# Mutating a minibinder against a DUF4160 domain-containing protein from Geomonas

The target is a DUF4160 domain-containing protein from Geomonas.

Target sequence: MPIISMFFGVIVYMFSHEEKGPSPPHVHAAYGDDYAIFSIQDGVLLEGKLPENKQILVQAWIEIHKEDLQADWCLAVSGQTPLPIKPLD

Starting binder, the first baseline: MIEIKANKAIKIADEVAKKYGLRIAYIDEDTGEYNSYAVEIEDVKSGKIVLILFLWIKDKEKGIYNALLTPLSDALKDSDYVKEIKAILEAN

The predicted pose of the binder on its target:
């Protein structure tokens, strides 16, 4: 299940076939033509960029749902589909 | 926002991708909360996923999906293949 949440025009997704590696647990976010990767643990932007207001929203959403995101990451690295998470409203 | 039938969007993405040395590598389908597809498109030479076509349901009865094409780098945003795929999808 590649899309795990959508809010304010942001698509948050996690690959269901993530390989285990040295990279920290993370989520992908898309907003129009912009793409970014955020750390689940601390919300830090790891790659790319979103408009500042959208980045703030994603980072807040990550903090709110950190435990669910960590669980989804465990599913993804085991080759299972991450579950949807309640959108920021 | 592009509105289109899912099979048509996937066919367009596949046909245009072949013109530019790209191919669909994965189609992740979700019939749960979002009724969505993520069409992962790879560059054949590098084997890297270079863009994703996202589809999510808008009208379940008519089979109409919202579509968003996301390049996975700033360098790809203005590429000819991104422009062509967007133009064909927007024309439908």
């Amino acid at each position: 299940m590649p899309i795990i949440s959508m809010f304010f025009g942001v698509i948050v997704y996690m690959f269901s076939h993530e390989e285990k590696g040295p990279s920290p647990p993370h989520v992908h976010a898309a907003y129009g033509d912009d793409y970014a990767i955020f750390s689940i643990q601390d919300g830090v932007l790891l790659e790319g960029k979103l408009p500042e207001n959208k980045q703030i929203l994603v980072q807040a959403w990550i903090e709110i749902h950190k435990e669910d995101l960590q669980a989804d990451w465990c599913l993804a690295v085991s080759g299972q589909t991450p579950l949807p998470i309640k959108p920021l409203d | 926002m592009i509105e289109i039938k899912a099979n048509k969007a996937i066919k367009i993405a596949d046909e245009v991708a072949k013109k530019y040395g790209l191919r669909i590598a994965y189609i992740d389908e979700d019939t749960g909360e979002y009724n969505s597809y993520a069409v992962e498109i790879e560059d054949v030479k590098s084997g890297k996923i270079v863009l994703i076509l996202f589809l999510w349901i808008k009208d379940k009865e008519k089979g109409i999906y919202n579509a968003l094409l996301t390049p996975l780098s700033d360098a790809l945003k203005d590429s000819d293949y991104v422009k062509e795929i967007k133009a064909i999808l927007e024309a439908n």

Every structure and every binding outcome described here is computed by a structure prediction model; no assay has measured any of them.

## Round 1: glutamate in place of Asp30, tryptophan in place of Leu68

This pair is predicted to bind worse than the baseline, so the starting design stays. In the baseline, the binder's Leu68, on strand 4, lies against the target's Gly32, while its Asp30, on strand 1, only grazes the target's Pro2. With both mutations the model no longer settles on a reliable placement, so no new contacts can be read. Tryptophan is much larger than leucine and may be too bulky beside Gly32, but the glutamate came with it and the two effects can't be separated.

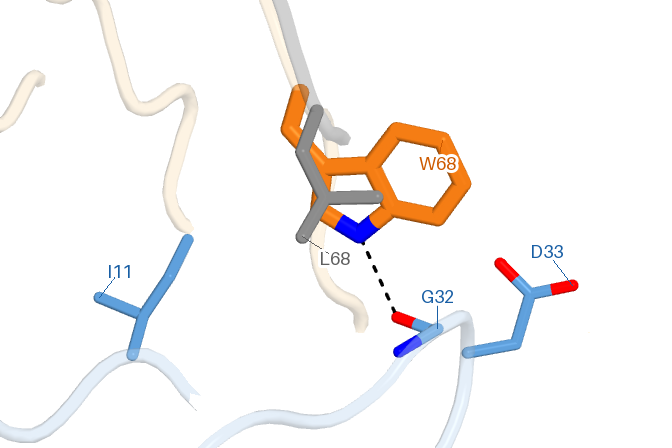
Close-up of tryptophan in place of Leu68, with the old side chain in gray, the new one in orange and the target's Ile11, Gly32 and Asp33 in blue. Dashes in these pictures mark polar contacts in a single prediction; the text follows the consensus of the predictions, so the two can differ.

## Round 2: alanine in place of Phe54, leucine in place of Lys77

Predicted binding is far weaker, and the baseline is unchanged. The binder's Phe54, in the middle of strand 3, sits against the target's Ile3, Ile11 and Tyr13. Its Lys77, in a loop, contacts the target's Asp34 and forms a salt bridge with it. Neither contact set survives in a pose the model trusts. Alanine probably leaves too little side chain to fill the space of the phenylalanine ring, and leucine has no charge with which to pair with Asp34. How the loss divides between them is unknown.

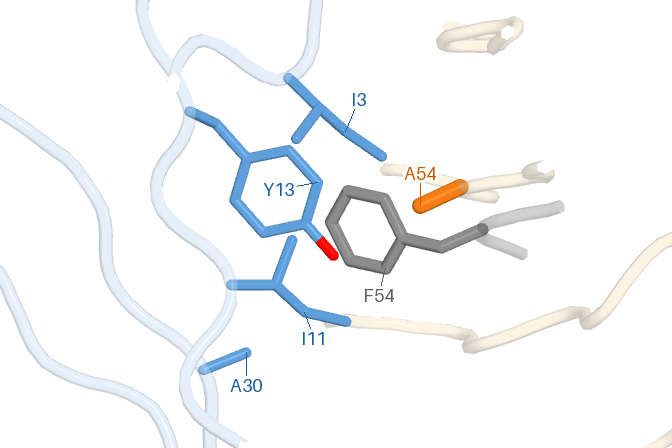
Close-up of alanine in place of Phe54, with the target's Ile3, Ile11, Tyr13 and Ala30.

## Round 3: leucine in place of Ile52, arginine in place of Lys86

These mutations are predicted to be harmless together, with no real gain, so neither is carried forward. Ile52, on strand 3 of the binder, touches the target's Tyr13 and Phe15; leucine keeps Tyr13 but loses Phe15. On helix 2, Lys86 has a salt bridge with the target's Asp33, and arginine keeps it. Both swaps preserve the character of the side chain, greasy for greasy and positive for positive, which probably explains the small effect.

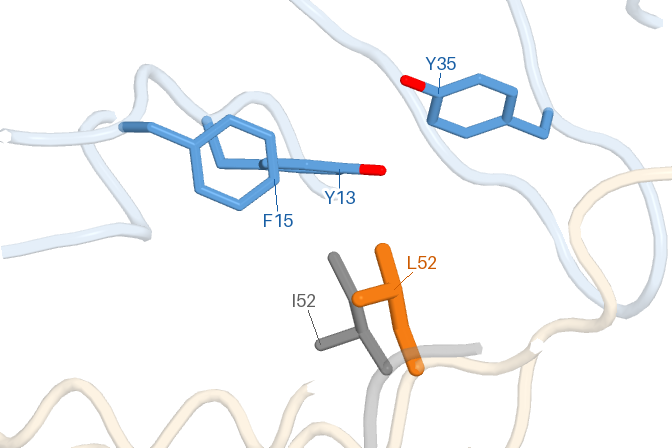
Close-up of leucine in place of Ile52, with the target's Tyr13, Phe15 and Tyr35.

## Round 4: phenylalanine in place of Leu68, arginine in place of Lys77

The double mutant is expected to be a weaker binder, and the starting design remains the baseline. Leu68 again gives up its contact with the target's Gly32, and Lys77 its salt bridge with the target's Asp34, with no dependable pose to replace them. Arginine is also positively charged, so charge alone doesn't account for the result if position 77 is responsible. Phenylalanine, a bulky ring near Gly32, is an equally plausible culprit.

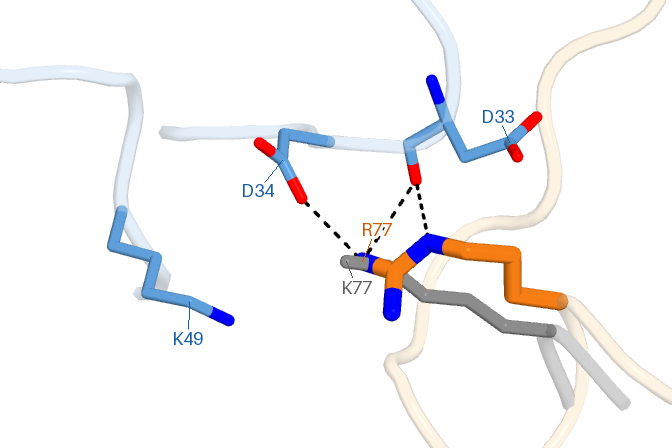
Close-up of arginine in place of Lys77, with the target's Asp33, Asp34 and Lys49.

## Round 5: aspartate in place of Glu40, alanine in place of Leu72

Together these are predicted to be harmful, and the baseline stands. The binder's Glu40, on strand 2, packs against the target's Phe15 and hydrogen-bonds to its His17. Leu72, in a loop, makes only light contact with the target's Tyr13 and Tyr35. The mutant's interface is too uncertain to interpret. Aspartate keeps the negative charge but is shorter, so it may not reach as well; alanine also trims a greasy side chain, and either change could contribute.

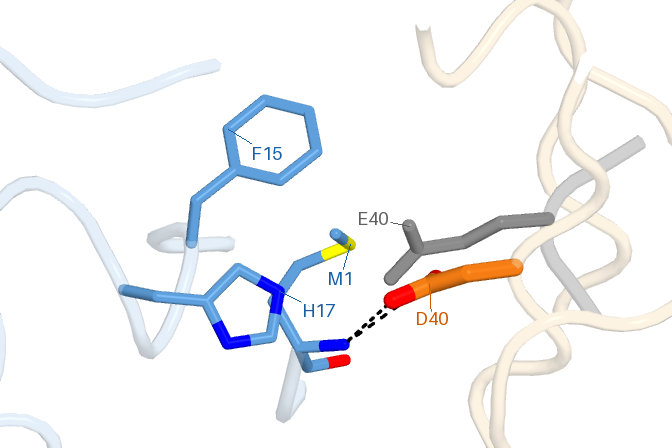
Close-up of aspartate in place of Glu40, with the target's Met1, Phe15 and His17.

## Round 6: serine in place of Trp56, serine in place of Lys77

Predicted binding is weaker again, and nothing is carried forward. Trp56, on strand 3 of the binder, covers the target's Met6 and Ile11, while Lys77 holds its salt bridge with the target's Asp34. With two serines, the model offers no trustworthy arrangement. Serine is small and polar, likely a poor substitute for tryptophan against two greasy residues, and it can't supply lysine's charge. The round doesn't show which loss matters more.

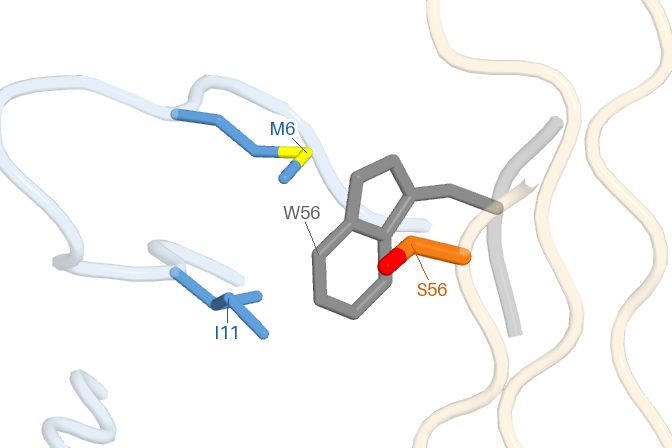
Close-up of serine in place of Trp56, with the target's Met6 and Ile11.

## Round 7: serine in place of Ala38, glutamine in place of Leu68

This pair is predicted to bind better, and both mutations enter the baseline. Ala38, on strand 2 of the binder, has no lasting contact with the target; Ser38 hydrogen-bonds to the backbone of the target's Met1. Gln68 still packs on the target's Gly32 and adds a hydrogen bond to its backbone. Elsewhere, Phe54 gains the target's Ala30, Thr70 bonds to the Gly32 backbone and Pro71 meets Asp33. There are costs: Glu40 loses its contacts with Phe15 and His17, and Ile52 loses Phe15. The polar side chains probably help by bonding to exposed backbone, though their shares are unresolved.

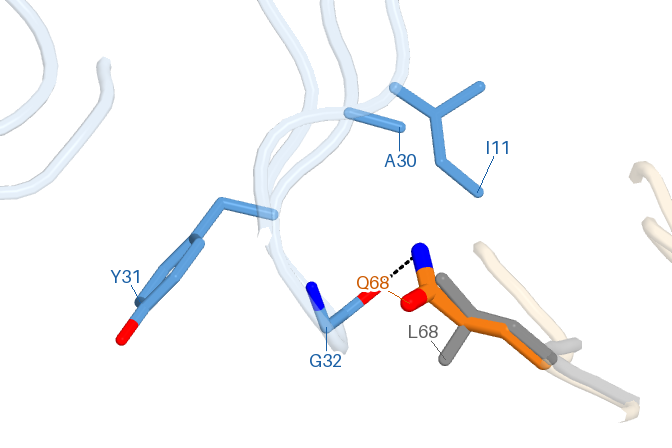
Close-up of glutamine in place of Leu68, with the target's Ile11, Ala30, Tyr31 and Gly32.

## Round 8: glutamate in place of Ser38, leucine in place of Phe54

The outcome is a large predicted loss, so Ser38 and Phe54 stay. Glu38 trades the hydrogen bond to the target's Met1 backbone for packing on its Phe15. Leu54 keeps the target's Ile11 and Tyr13 but drops Ile3 and Ala30. The binder's Asp74 also ends up near the target's Asp34, where like charges repel. Leucine is greasy but lacks an aromatic ring, which may be why it covers less of this patch; the glutamate's part in the loss is unclear.

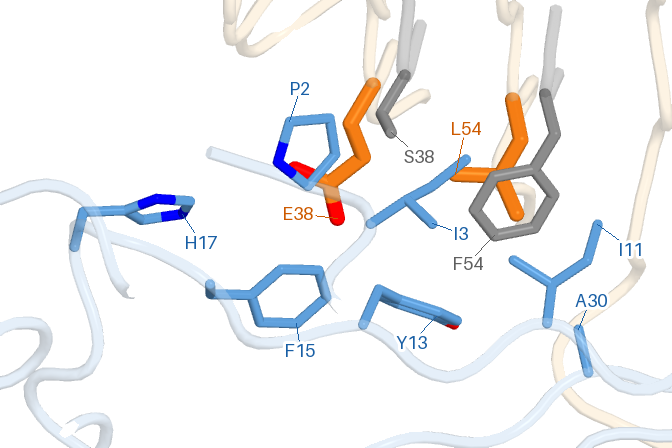
Close-up of leucine in place of Phe54 and glutamate in place of Ser38, with the target's Pro2, Ile3, Ile11, Tyr13, Phe15, His17 and Ala30.

## Round 9: lysine in place of Phe54, tyrosine in place of Lys86

Predicted binding is again far weaker, and the baseline doesn't move. Phe54 had been resting on the target's Ile3, Ile11, Tyr13 and Ala30, and Lys86 had its salt bridge with the target's Asp33. The mutant yields no interface clear enough to describe. A charged lysine is likely a poor fit among mostly greasy neighbors, while tyrosine removes the positive charge facing Asp33. The two can't be ranked.

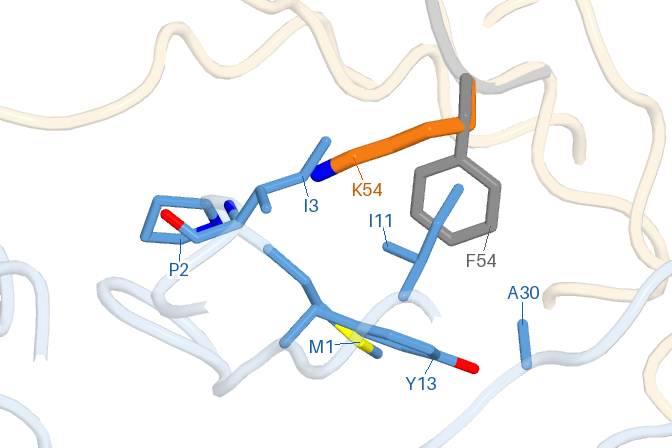
Close-up of lysine in place of Phe54, laid onto the earlier design's pose, with the target's Met1, Pro2, Ile3, Ile11, Tyr13 and Ala30.

## Round 10: phenylalanine in place of Tyr34, leucine in place of Ile52

The new pair is expected to be a stronger binder, and both mutations join the baseline. Tyr34, in a binder loop, packs on the target's Ile3, Ser5 and Met6; Phe34 keeps those and adds Ile4 and Pro84. Leu52 keeps Tyr13 and gains Met1, which Ser38, Glu40 and Phe54 now pack on too. Asp28 loses its hydrogen bond to the Met1 backbone. Phenylalanine lacks tyrosine's polar hydroxyl, which plausibly suits this largely greasy surface, but Leu52 may share the credit.

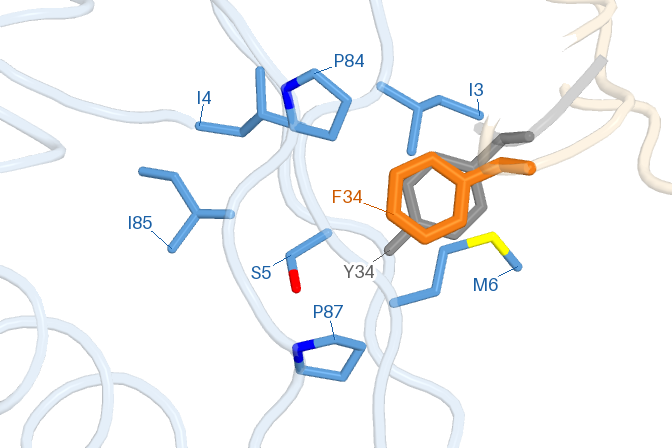
Close-up of phenylalanine in place of Tyr34, with the target's Ile3, Ile4, Ser5, Met6, Pro84, Ile85 and Pro87.

## Round 11: glutamine in place of Leu69, isoleucine in place of Leu72

Predicted binding is essentially unchanged, and neither mutation is kept. Residue 69, on strand 4 of the binder, brushes the target's Gly32 and Asp33 with either side chain. Leu72 packs on the target's Tyr35 and has a backbone hydrogen bond to it; Ile72 barely meets it. Other shifts may offset this: the binder's Ile49 reaches Phe15 and Lys77 pairs with Asp33, though Asp74 again comes near the like-charged Asp34.

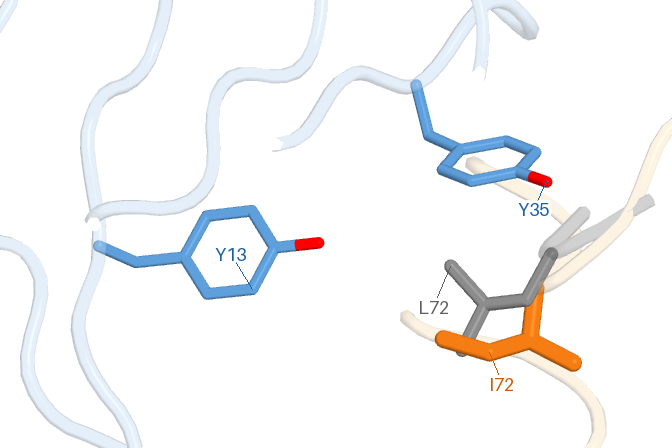
Close-up of isoleucine in place of Leu72, with the target's Tyr13 and Tyr35.

## Round 12: glutamine in place of Asn35, methionine in place of Leu89

This combination is predicted to be helpful, and both mutations are carried forward. The contacts don't say why. Residue 35, in a loop, and residue 89, on helix 2, have no steady contact with the target before or after the change, and no contact elsewhere is seen to shift. Any benefit must be indirect, and neither mutation can be singled out.

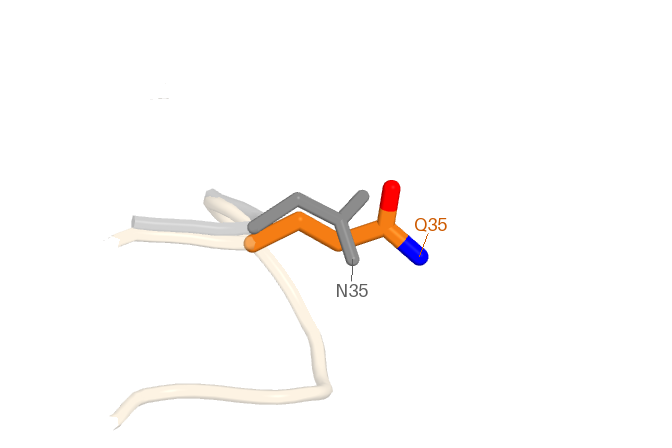
Close-up of glutamine in place of Asn35, with no target residue close enough to be drawn.

## Round 13: aspartate in place of Ser73, phenylalanine in place of Tyr81

The pair looks neutral in the predictions, so the baseline is kept. Ser73, in a binder loop, only skims the target's Tyr35, and Asp73 loses even that. Residue 81, on helix 2, doesn't contact the target in either form. Phe34 picks up the target's Pro87. With so little at stake at either site, a flat result is unsurprising.

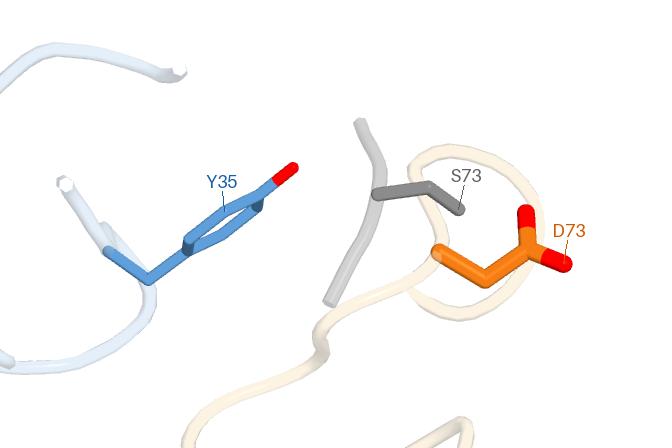
Close-up of aspartate in place of Ser73, with the target's Tyr35.

## Round 14: valine in place of Ser38, methionine in place of Trp56

Predicted binding is weaker, and both original residues stay. Ser38 packs on the target's Met1 and bonds to its backbone; Val38 packs on Ile3 instead. Valine's side chain can't hydrogen-bond, a likely cost. Met56 still touches the target's Met6 and Ile11, as Trp56 does, so the listed contacts show no loss there. Nearby, Phe54 loses Met1 and Ile3, while Asp28 gains a bond to the Met1 backbone.

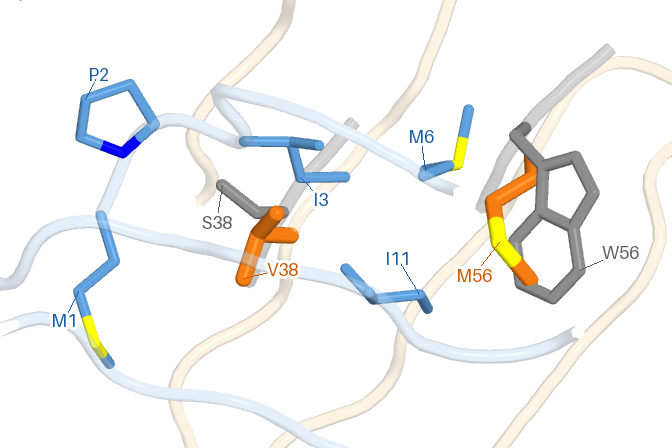
Close-up of methionine in place of Trp56 and valine in place of Ser38, with the target's Met1, Pro2, Ile3, Met6 and Ile11.

## Round 15: tyrosine in place of Phe34, methionine in place of Leu72

This variant is predicted to bind worse, and the baseline holds. Tyr34 gains a hydrogen bond to the backbone of the target's Met6 but loses Ile4 and Pro84. Met72 still packs on the target's Tyr35 and adds a backbone hydrogen bond to it. Asp74 is once more close to the target's Asp34. The extra bond at position 34 apparently doesn't repay the lost greasy contact, though methionine may also contribute.

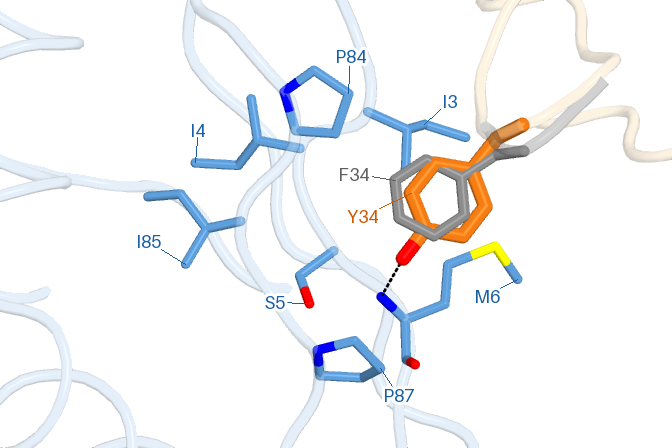
Close-up of tyrosine in place of Phe34, with the target's Ile3, Ile4, Ser5, Met6, Pro84, Ile85 and Pro87.

## Round 16: methionine in place of Tyr26, glutamate in place of Asp28

Together these are predicted to be harmful, and neither is adopted. Tyr26, on strand 1 of the binder, has only a faint contact with the target's Met1, which methionine loses. Asp28 packs on the target's Met1 and Pro2; Glu28 keeps Met1 and bonds to its backbone, but gives up Pro2. The longer acid may fit less well at this edge, but the contacts don't settle the matter.

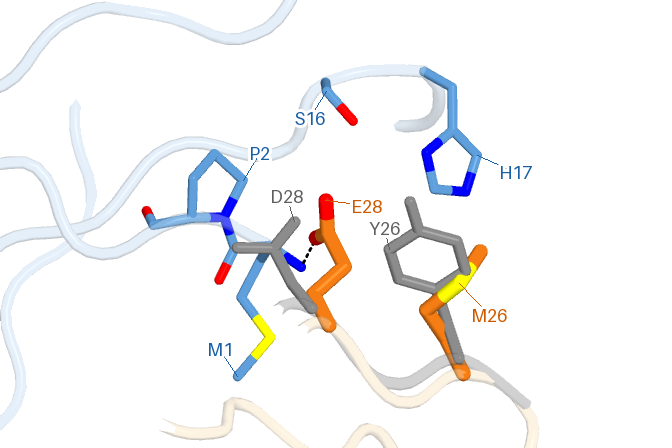
Close-up of glutamate in place of Asp28 and methionine in place of Tyr26, with the target's Met1, Pro2, Ser16 and His17.

## The final design

The overall best is the baseline from round 12, carrying Phe34, Gln35, Ser38, Leu52, Gln68 and Met89. It is predicted to bind far better than the starting design.

Final binder: MIEIKANKAIKIADEVAKKYGLRIAYIDEDTGEFQSYSVEIEDVKSGKIVLLLFLWIKDKEKGIYNAQLTPLSDALKDSDYVKEIKAIMEAN

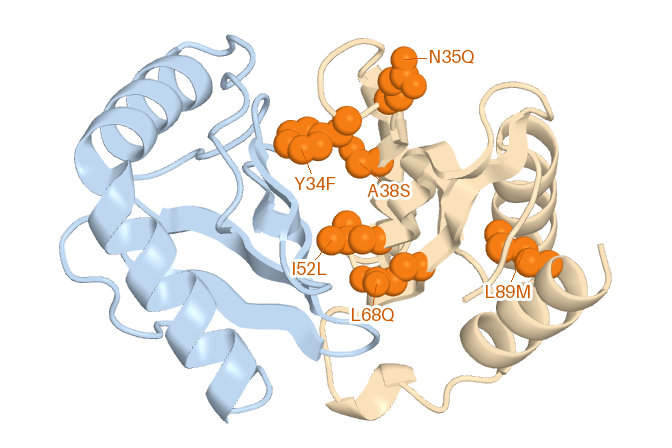
The whole final complex, with the target in pale blue, the binder in pale orange and the side chains that differ from the start as orange spheres.

## What this target wants from a binder

The predictions favor a greasy, aromatic center. Phe54 spans the target's Met1, Ile3, Ile11, Tyr13 and Ala30, and alanine, leucine and lysine there all accompany large predicted losses, though always with a partner mutation. Trp56 covers Met6 and Ile11; serine and methionine both appear in weaker pairs. At position 34, phenylalanine is favored over tyrosine in both directions of the swap, again with partners present. Position 52 accepts isoleucine or leucine.

Around that center, small or medium polar side chains that reach the target's backbone look useful: Ser38 at Met1, and Gln68 at Gly32. The predictions disfavor glutamate or valine at 38 and large aromatic rings at 68, within the pairs tried. Glu40, which meets Met1, Phe15 and His17, is best left alone, since its one replacement, the shorter aspartate, came in a weaker pair.

The target's Asp33 and Asp34 call for positive charge. Lys77 is the safest choice, as leucine, arginine and serine all came in weaker pairs; arginine's failure suggests that charge isn't the whole story. Negative charge drifting toward Asp34, as Asp74 sometimes does, is best avoided. Finally, the gain with Gln35 and Met89 is a reminder that residues away from the interface can matter for reasons the contacts don't reveal.